The starting design is a 65-residue minibinder modelled against a phosphohydrolase from Chloroflexota. Each binding outcome is computed from a predicted structure, and neither is measured.

Target sequence: MAQRTDEDIKEKFDNSFTRKFGFPMRRPVDKIMDELRPTHIEFIQQSPFCVMATSDTTGRCDASPKGGLPGFIKVLNTRQILIPDVAGNRLFQSYQNTSENPHIGLIFFIPGVNETVRVNGSVEIVSEQELKRLEIELEVQNPDEKAKVLQGMLVTIGEAYGHCPRAFTFADLWDKDQIDANSGTPKKLND

Starting binder: MPDRDIEFTDEFRAAFDAEIDRYRQARGGRPLTPGEELEDRTAIFDENGYTEREQFRIALFLDRR

The binder meets the target mainly through helices 2 and 3. At the start of helix 2, T33 and the backbone of G35 hydrogen-bond to target E42. Further along, L38 rests on target I41, V75 and L76, T42 hydrogen-bonds to target T78, and F45 lies against target N77. Binder E39 and D46 form salt bridges with target R37 and R79, respectively.

From helix 3, F56, A59 and L60 cover a hydrophobic patch made of target L76, V126, L134, I136 and L154. Around it, binder Q55 hydrogen-bonds to target N77, R53 pairs with target E130, and the loop residue R64 pairs with target E135. Each round mutates the current lead, which at first is this design.

Round 1 scores L38F against the target: a predicted loss in affinity. The leucine on helix 2 sits against target I41, V75 and L76, but with phenylalanine the binder cannot be placed reliably. A rigid aromatic ring may be too bulky for this spot, although there is no dependable structure to confirm that. The starting design remains the current lead.

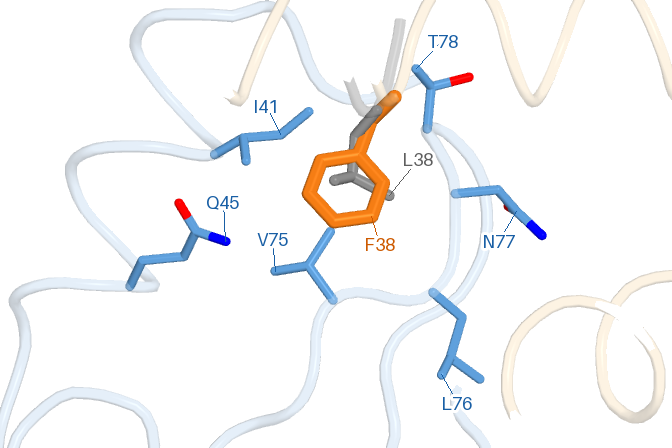
L38F, with the old side chain in gray, the new one in orange, and target I41, V75, L76 and N77 among the residues in blue. These views use one predicted model apiece and draw its polar contacts as dashes; the text counts only contacts that most of the models share.

For G35R in round 2, the model expects binding to fall sharply. Glycine has no side chain, which probably lets the start of helix 2 come close enough for its backbone to hydrogen-bond to target E42. Arginine could in principle pair with that glutamate, yet the variant yields no trustworthy bound arrangement. Lack of room is a plausible cause, and G35 stays.

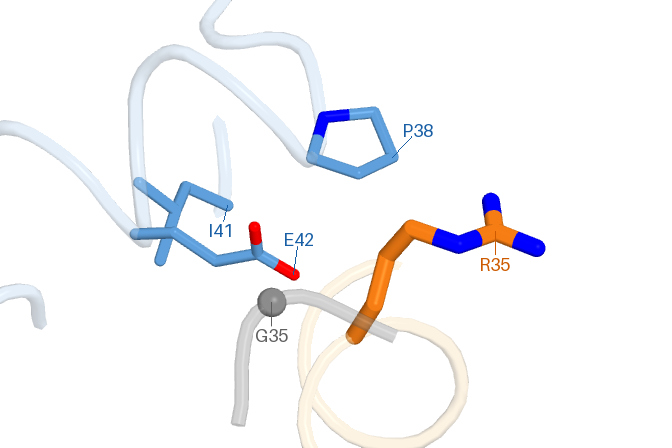
G35R beside target P38, I41 and E42.

In round 3, L38I is predicted to help this binder. Isoleucine keeps the contacts with target I41 and V75 and touches N77 in place of L76. Nearby, binder T42 gains packing against target N77 and gives up a hydrogen bond to the T78 side chain. Since leucine and isoleucine are the same size, the gain may come from shape, with a branch nearer the backbone fitting this surface better. L38I is carried forward as the current lead.

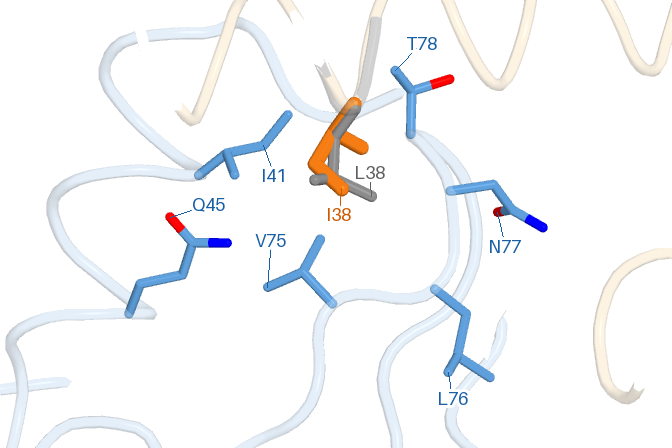
L38I among target I41, V75, L76, N77 and T78.

The round 4 binder, bearing F56G, is expected to engage the target about as tightly as the current lead does. The phenylalanine on helix 3 covers target L76, L82, V126, L134 and I136, whereas glycine only grazes L76. Elsewhere, binder E52 reaches target Q80, L60 reaches target K74, and R64 hydrogen-bonds to the backbone of target E135, while R41 loses its bond to the backbone of target L76. The new contacts may offset the missing ring, or the ring may contribute less than its footprint suggests. The mutation is not kept.

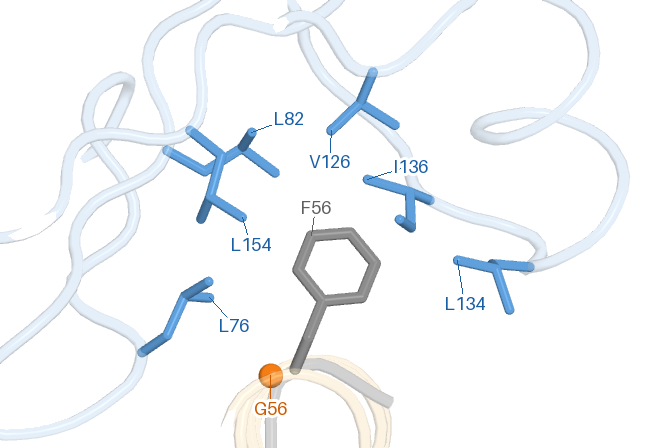
F56G facing target L76, L82, V126, L134, I136 and L154.

Round 5 puts F45I on the binder; computed affinity decreases relative to the current lead. The ring on helix 2 lies against target N77, and isoleucine finds no lasting contact. Binder R41 also loses its hydrogen bond to the backbone of target L76, and F56 leaves target L82. The shorter, branched side chain probably cannot reach the surface that the flat ring covers, so F45 stays.

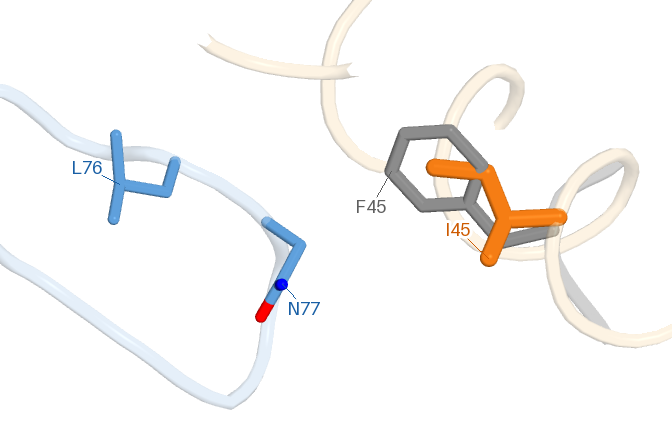
F45I near target L76 and N77.

Round 6 brings Q55W, which comes out with a large predicted loss in affinity. The glutamine on helix 3 hydrogen-bonds to target N77, a natural pairing of amide groups. With tryptophan, the placement of the binder is too uncertain to read contacts from. Losing that bond and crowding the site are both reasonable guesses, and the current lead is unchanged.

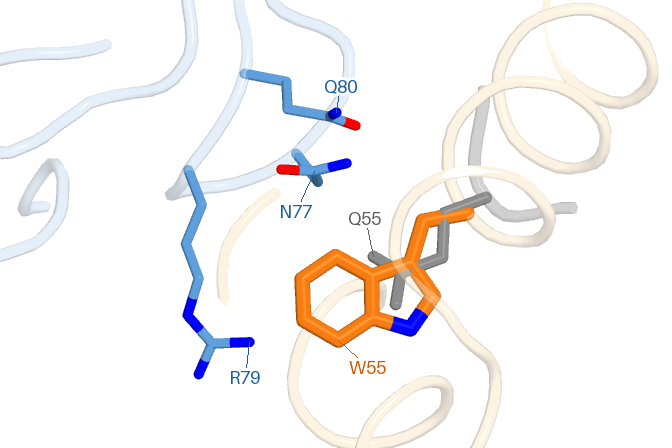
Q55W alongside target N77, R79 and Q80.

For F56M in round 7, the model expects binding to rise. Methionine keeps target L76, L82 and I136, lets go of V126 and L134, and adds L154. Binder E52 now packs and hydrogen-bonds with target Q80, though it also nears the like-charged target E124. Binder R53 is no longer close to the positive target R133, and R41 loses its bond to the backbone of target L76.

Given that glycine is tolerated here, one reading is that removing the ring lets helix 3 settle differently, while flexible methionine still supplies hydrophobic packing that glycine cannot. The current lead becomes L38I/F56M.

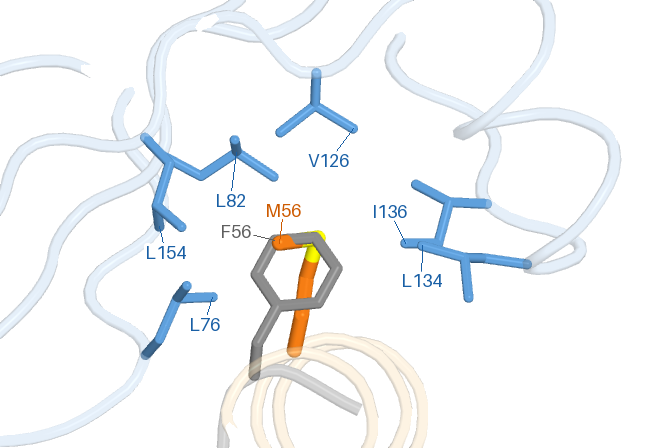
F56M over target L76, L82, V126, L134, I136 and L154.

In round 8, R64Y is predicted to hinder binding. In the current lead, this arginine near the binder's C-terminus only brushes target E137. Tyrosine lies against target K74 and I136, and binder I38 and R41 gain contacts too. However, binder E36 leaves target P38, E39 leaves target T78, and E52 loses its hydrogen bond to target Q80. Seating the ring may shift the whole binder at a net cost, and R64 is retained.

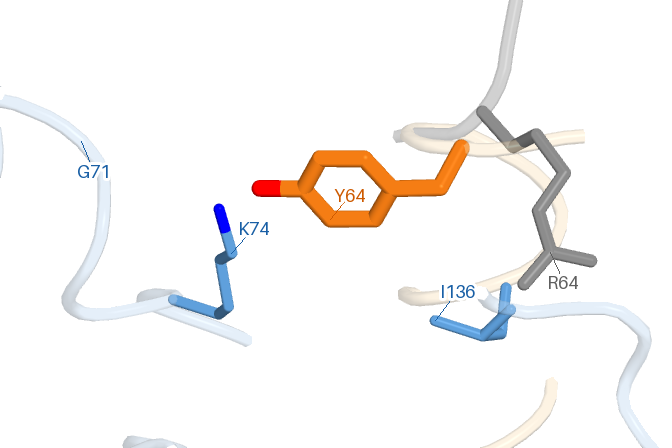
R64Y near target G71, K74 and I136, with the old binder superimposed on the new pose.

With D21E in round 9, the modelled binder holds the target about as tightly as the current lead does. The position is on helix 1, and neither acid makes a sustained contact with the target. A slightly longer side chain of the same charge presumably matters little away from the interface. The mutation is set aside.

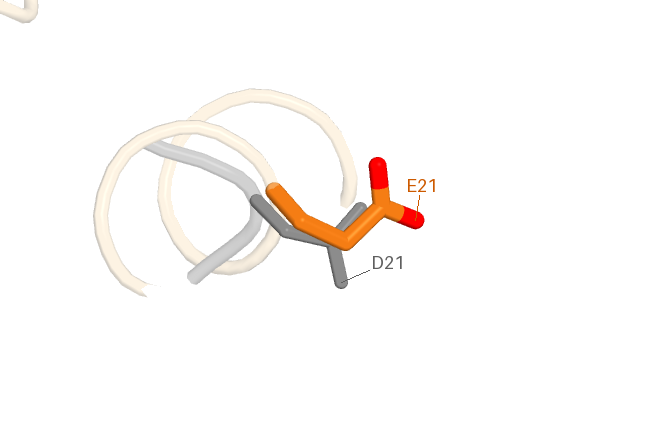
D21E, with no target residue close enough to draw.

Round 10 places E37L on the binder; predicted affinity roughly matches the current lead. Although this residue belongs to helix 2, neither glutamate nor leucine engages the target consistently. Its neighbours adjust, with I38 picking up target V75 and E36 losing target P38, an apparently even trade. E37 stays.

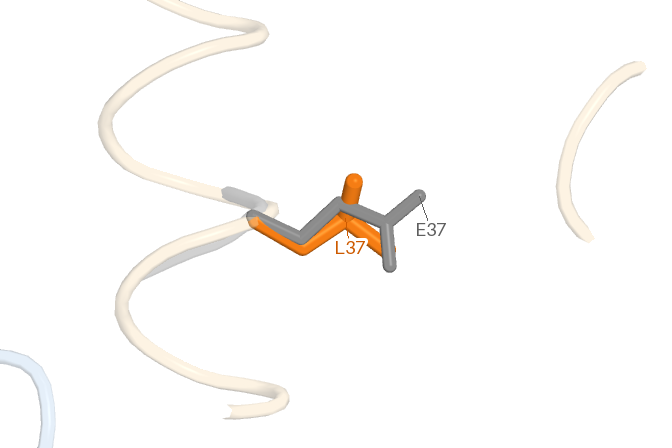
E37L, with no target residue within drawing range.

Round 11 scores I38V against the target: essentially no change in predicted affinity. Valine touches target I41 and N77 just as isoleucine does in the current lead, and binder R41 regains its hydrogen bond to the backbone of target L76. Both side chains branch at the beta carbon, unlike leucine and phenylalanine, which supports the idea that compact, branched shapes suit this spot. The current lead keeps I38.

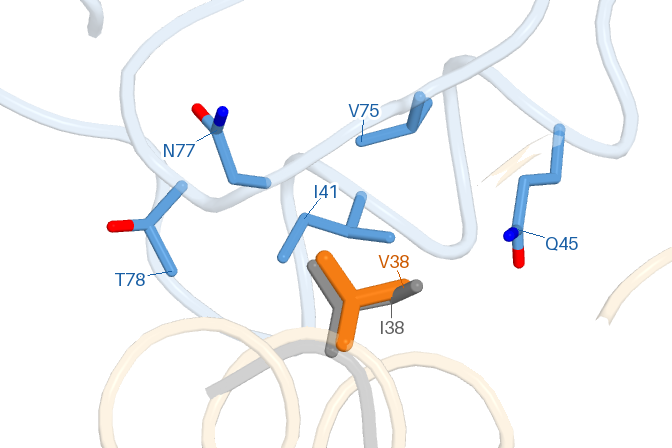
I38V among target I41, V75, N77 and T78.

For E52Q in round 12, the model expects binding to hold. The glutamate on helix 3 hydrogen-bonds to target Q80 and rests against Q80 and L154, but sits near the negative target E124. Glutamine removes that repulsion and keeps only the L154 contact, while binder L60 slips off target L76. The relief and the losses may cancel, and the mutation is not adopted.

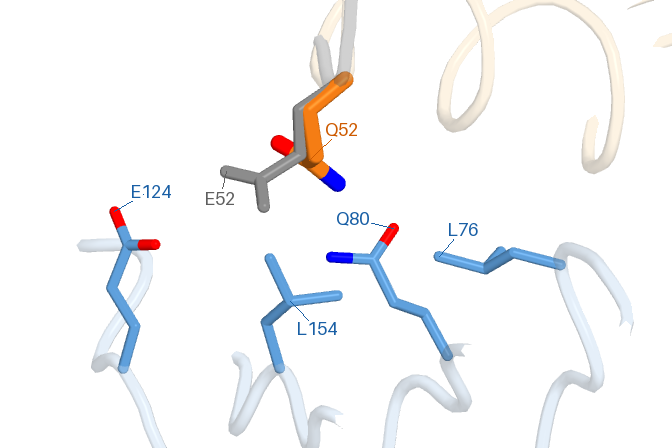
E52Q beside target L76, Q80, E124 and L154.

For this binder, L60A in round 13 is computed to be about neutral for binding. The leucine on helix 3 spans target K74, L76 and I136, while alanine reaches only I136. Binder M56 moves from target L76, L82 and L154 to V126 and L134, and R53 again approaches target R133. The hydrophobic patch seems broad enough to accept more than one packing arrangement. L60 is retained.

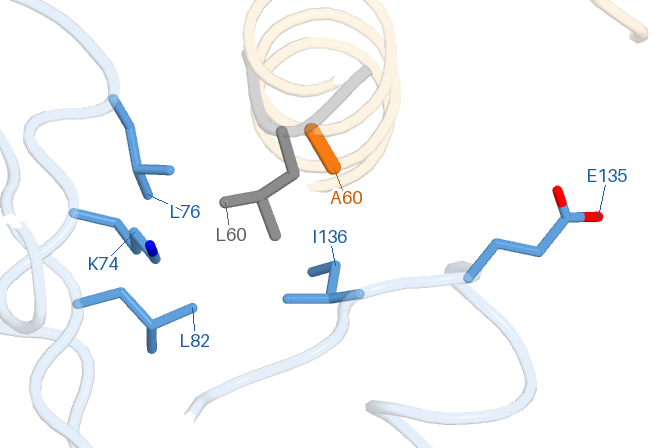
L60A facing target K74, L76, L82 and I136.

The binder bearing G35E in round 14 is predicted to engage the target far less tightly than the current lead does. The new side chain presses against target P38, I41 and E42, putting negative charges side by side. The backbone hydrogen bond to E42 disappears, along with the contacts that binder T33 and P34 make with it, and gains at binder I38 and R41 do not make up the difference. Because positively charged arginine also fares very poorly, size is probably the shared problem, with repulsion adding to it here. G35 stays.

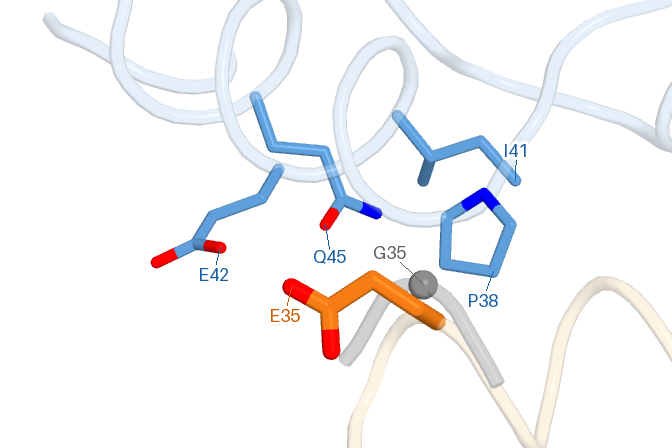
G35E next to target P38, I41, E42 and Q45.

Round 15 introduces E39Y; modelled affinity decreases relative to the current lead. In that lead, the glutamate on helix 2 rests on target P38 and T78, without the salt bridge to target R37 seen at the start. Tyrosine keeps this packing and adds a hydrogen bond to R37, so the contacts do not explain the decline. Losing a negative charge near the arginine is one possibility. The mutation is dropped.

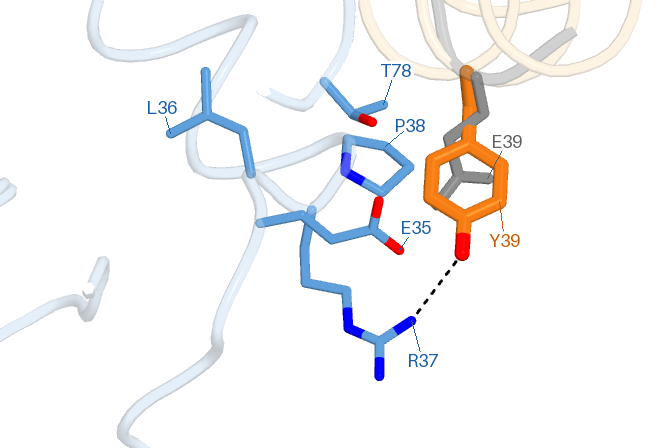
E39Y near target R37, P38 and T78.

Round 16 scores F45L against the target: a large loss in predicted affinity. Like isoleucine, leucine fails to maintain the contact with target N77. Binder E52 also leaves target L154 and now bonds to target Q80 through its backbone, while binder R41 and L60 gain contacts. Both substitutions suggest that position 45 needs the reach or flat face of a ring, though it is unclear why leucine costs so much. F45 stays.

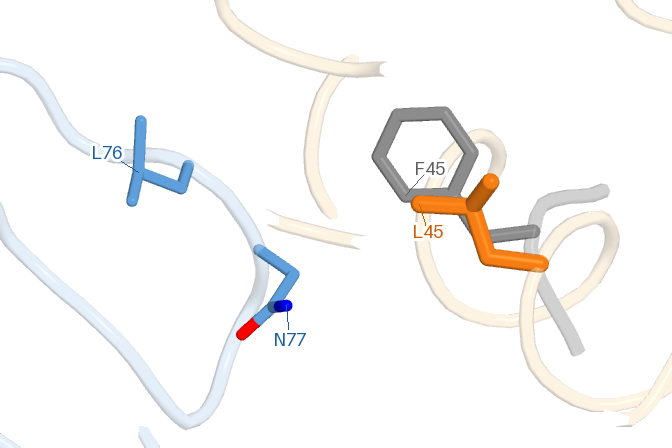
F45L beside target L76 and N77.

For T42I in round 17, the model expects binding to fall steeply. The threonine on helix 2 nestles against target N77 and T78 and hydrogen-bonds to the T78 backbone. Isoleucine keeps the branching but replaces the hydroxyl with a larger, nonpolar group, and no reliable complex emerges. A backbone polar group left without its partner, perhaps with some crowding, could account for this. The current lead stands.

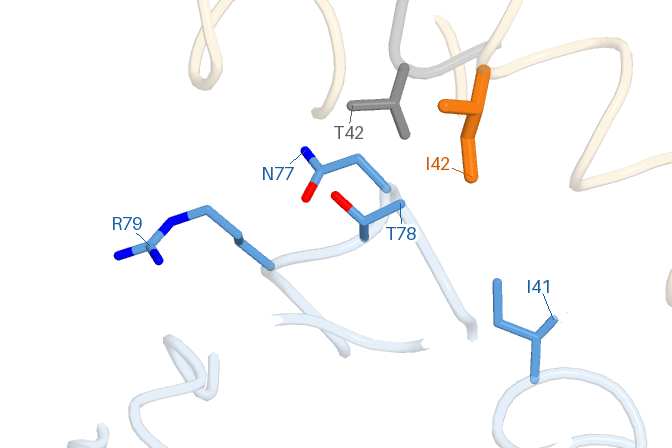
T42I among target I41, N77, T78 and R79.

The best design overall is L38I/F56M, which has a confidently modelled interface and is predicted to bind far better than the starting design.

Final binder: MPDRDIEFTDEFRAAFDAEIDRYRQARGGRPLTPGEEIEDRTAIFDENGYTEREQMRIALFLDRR

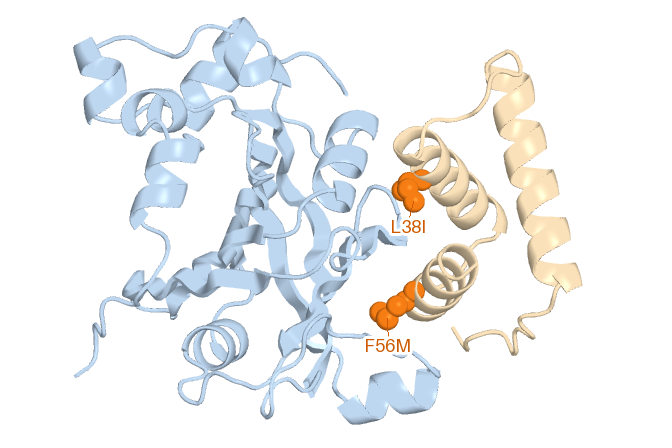
The whole final complex, with the target in pale blue, the binder in pale orange, and the L38I and F56M side chains as orange spheres.

The predictions favor a binder that fits closely around target E42, N77 and T78. That means glycine at binder position 35, where the backbone approaches target E42, and threonine at 42 to hydrogen-bond to the backbone of target T78. Around target N77, they favor phenylalanine at 45, glutamine at 55, and a beta-branched isoleucine or valine at 38, which also covers target I41. Glutamate is preferred to tyrosine at 39. Binder D46, R53 and R57 form salt bridges in the final model, but their importance is untested.

The hydrophobic patch around target L76, L82 and I136 appears more forgiving. Flexible methionine does best among the residues tried at binder position 56, and position 60 accepts leucine or alanine. The mutations tried at 21, 37 and 52 make little predicted difference.

The changes to avoid are long, charged side chains at 35, aliphatic replacements for the ring at 45, a nonpolar substitute at 42, and the bulky aromatics tried at 38, 39, 55 and 64. Added contacts alone are a poor guide on this target, and both predicted gains come from reshaping a hydrophobic side chain without making it larger.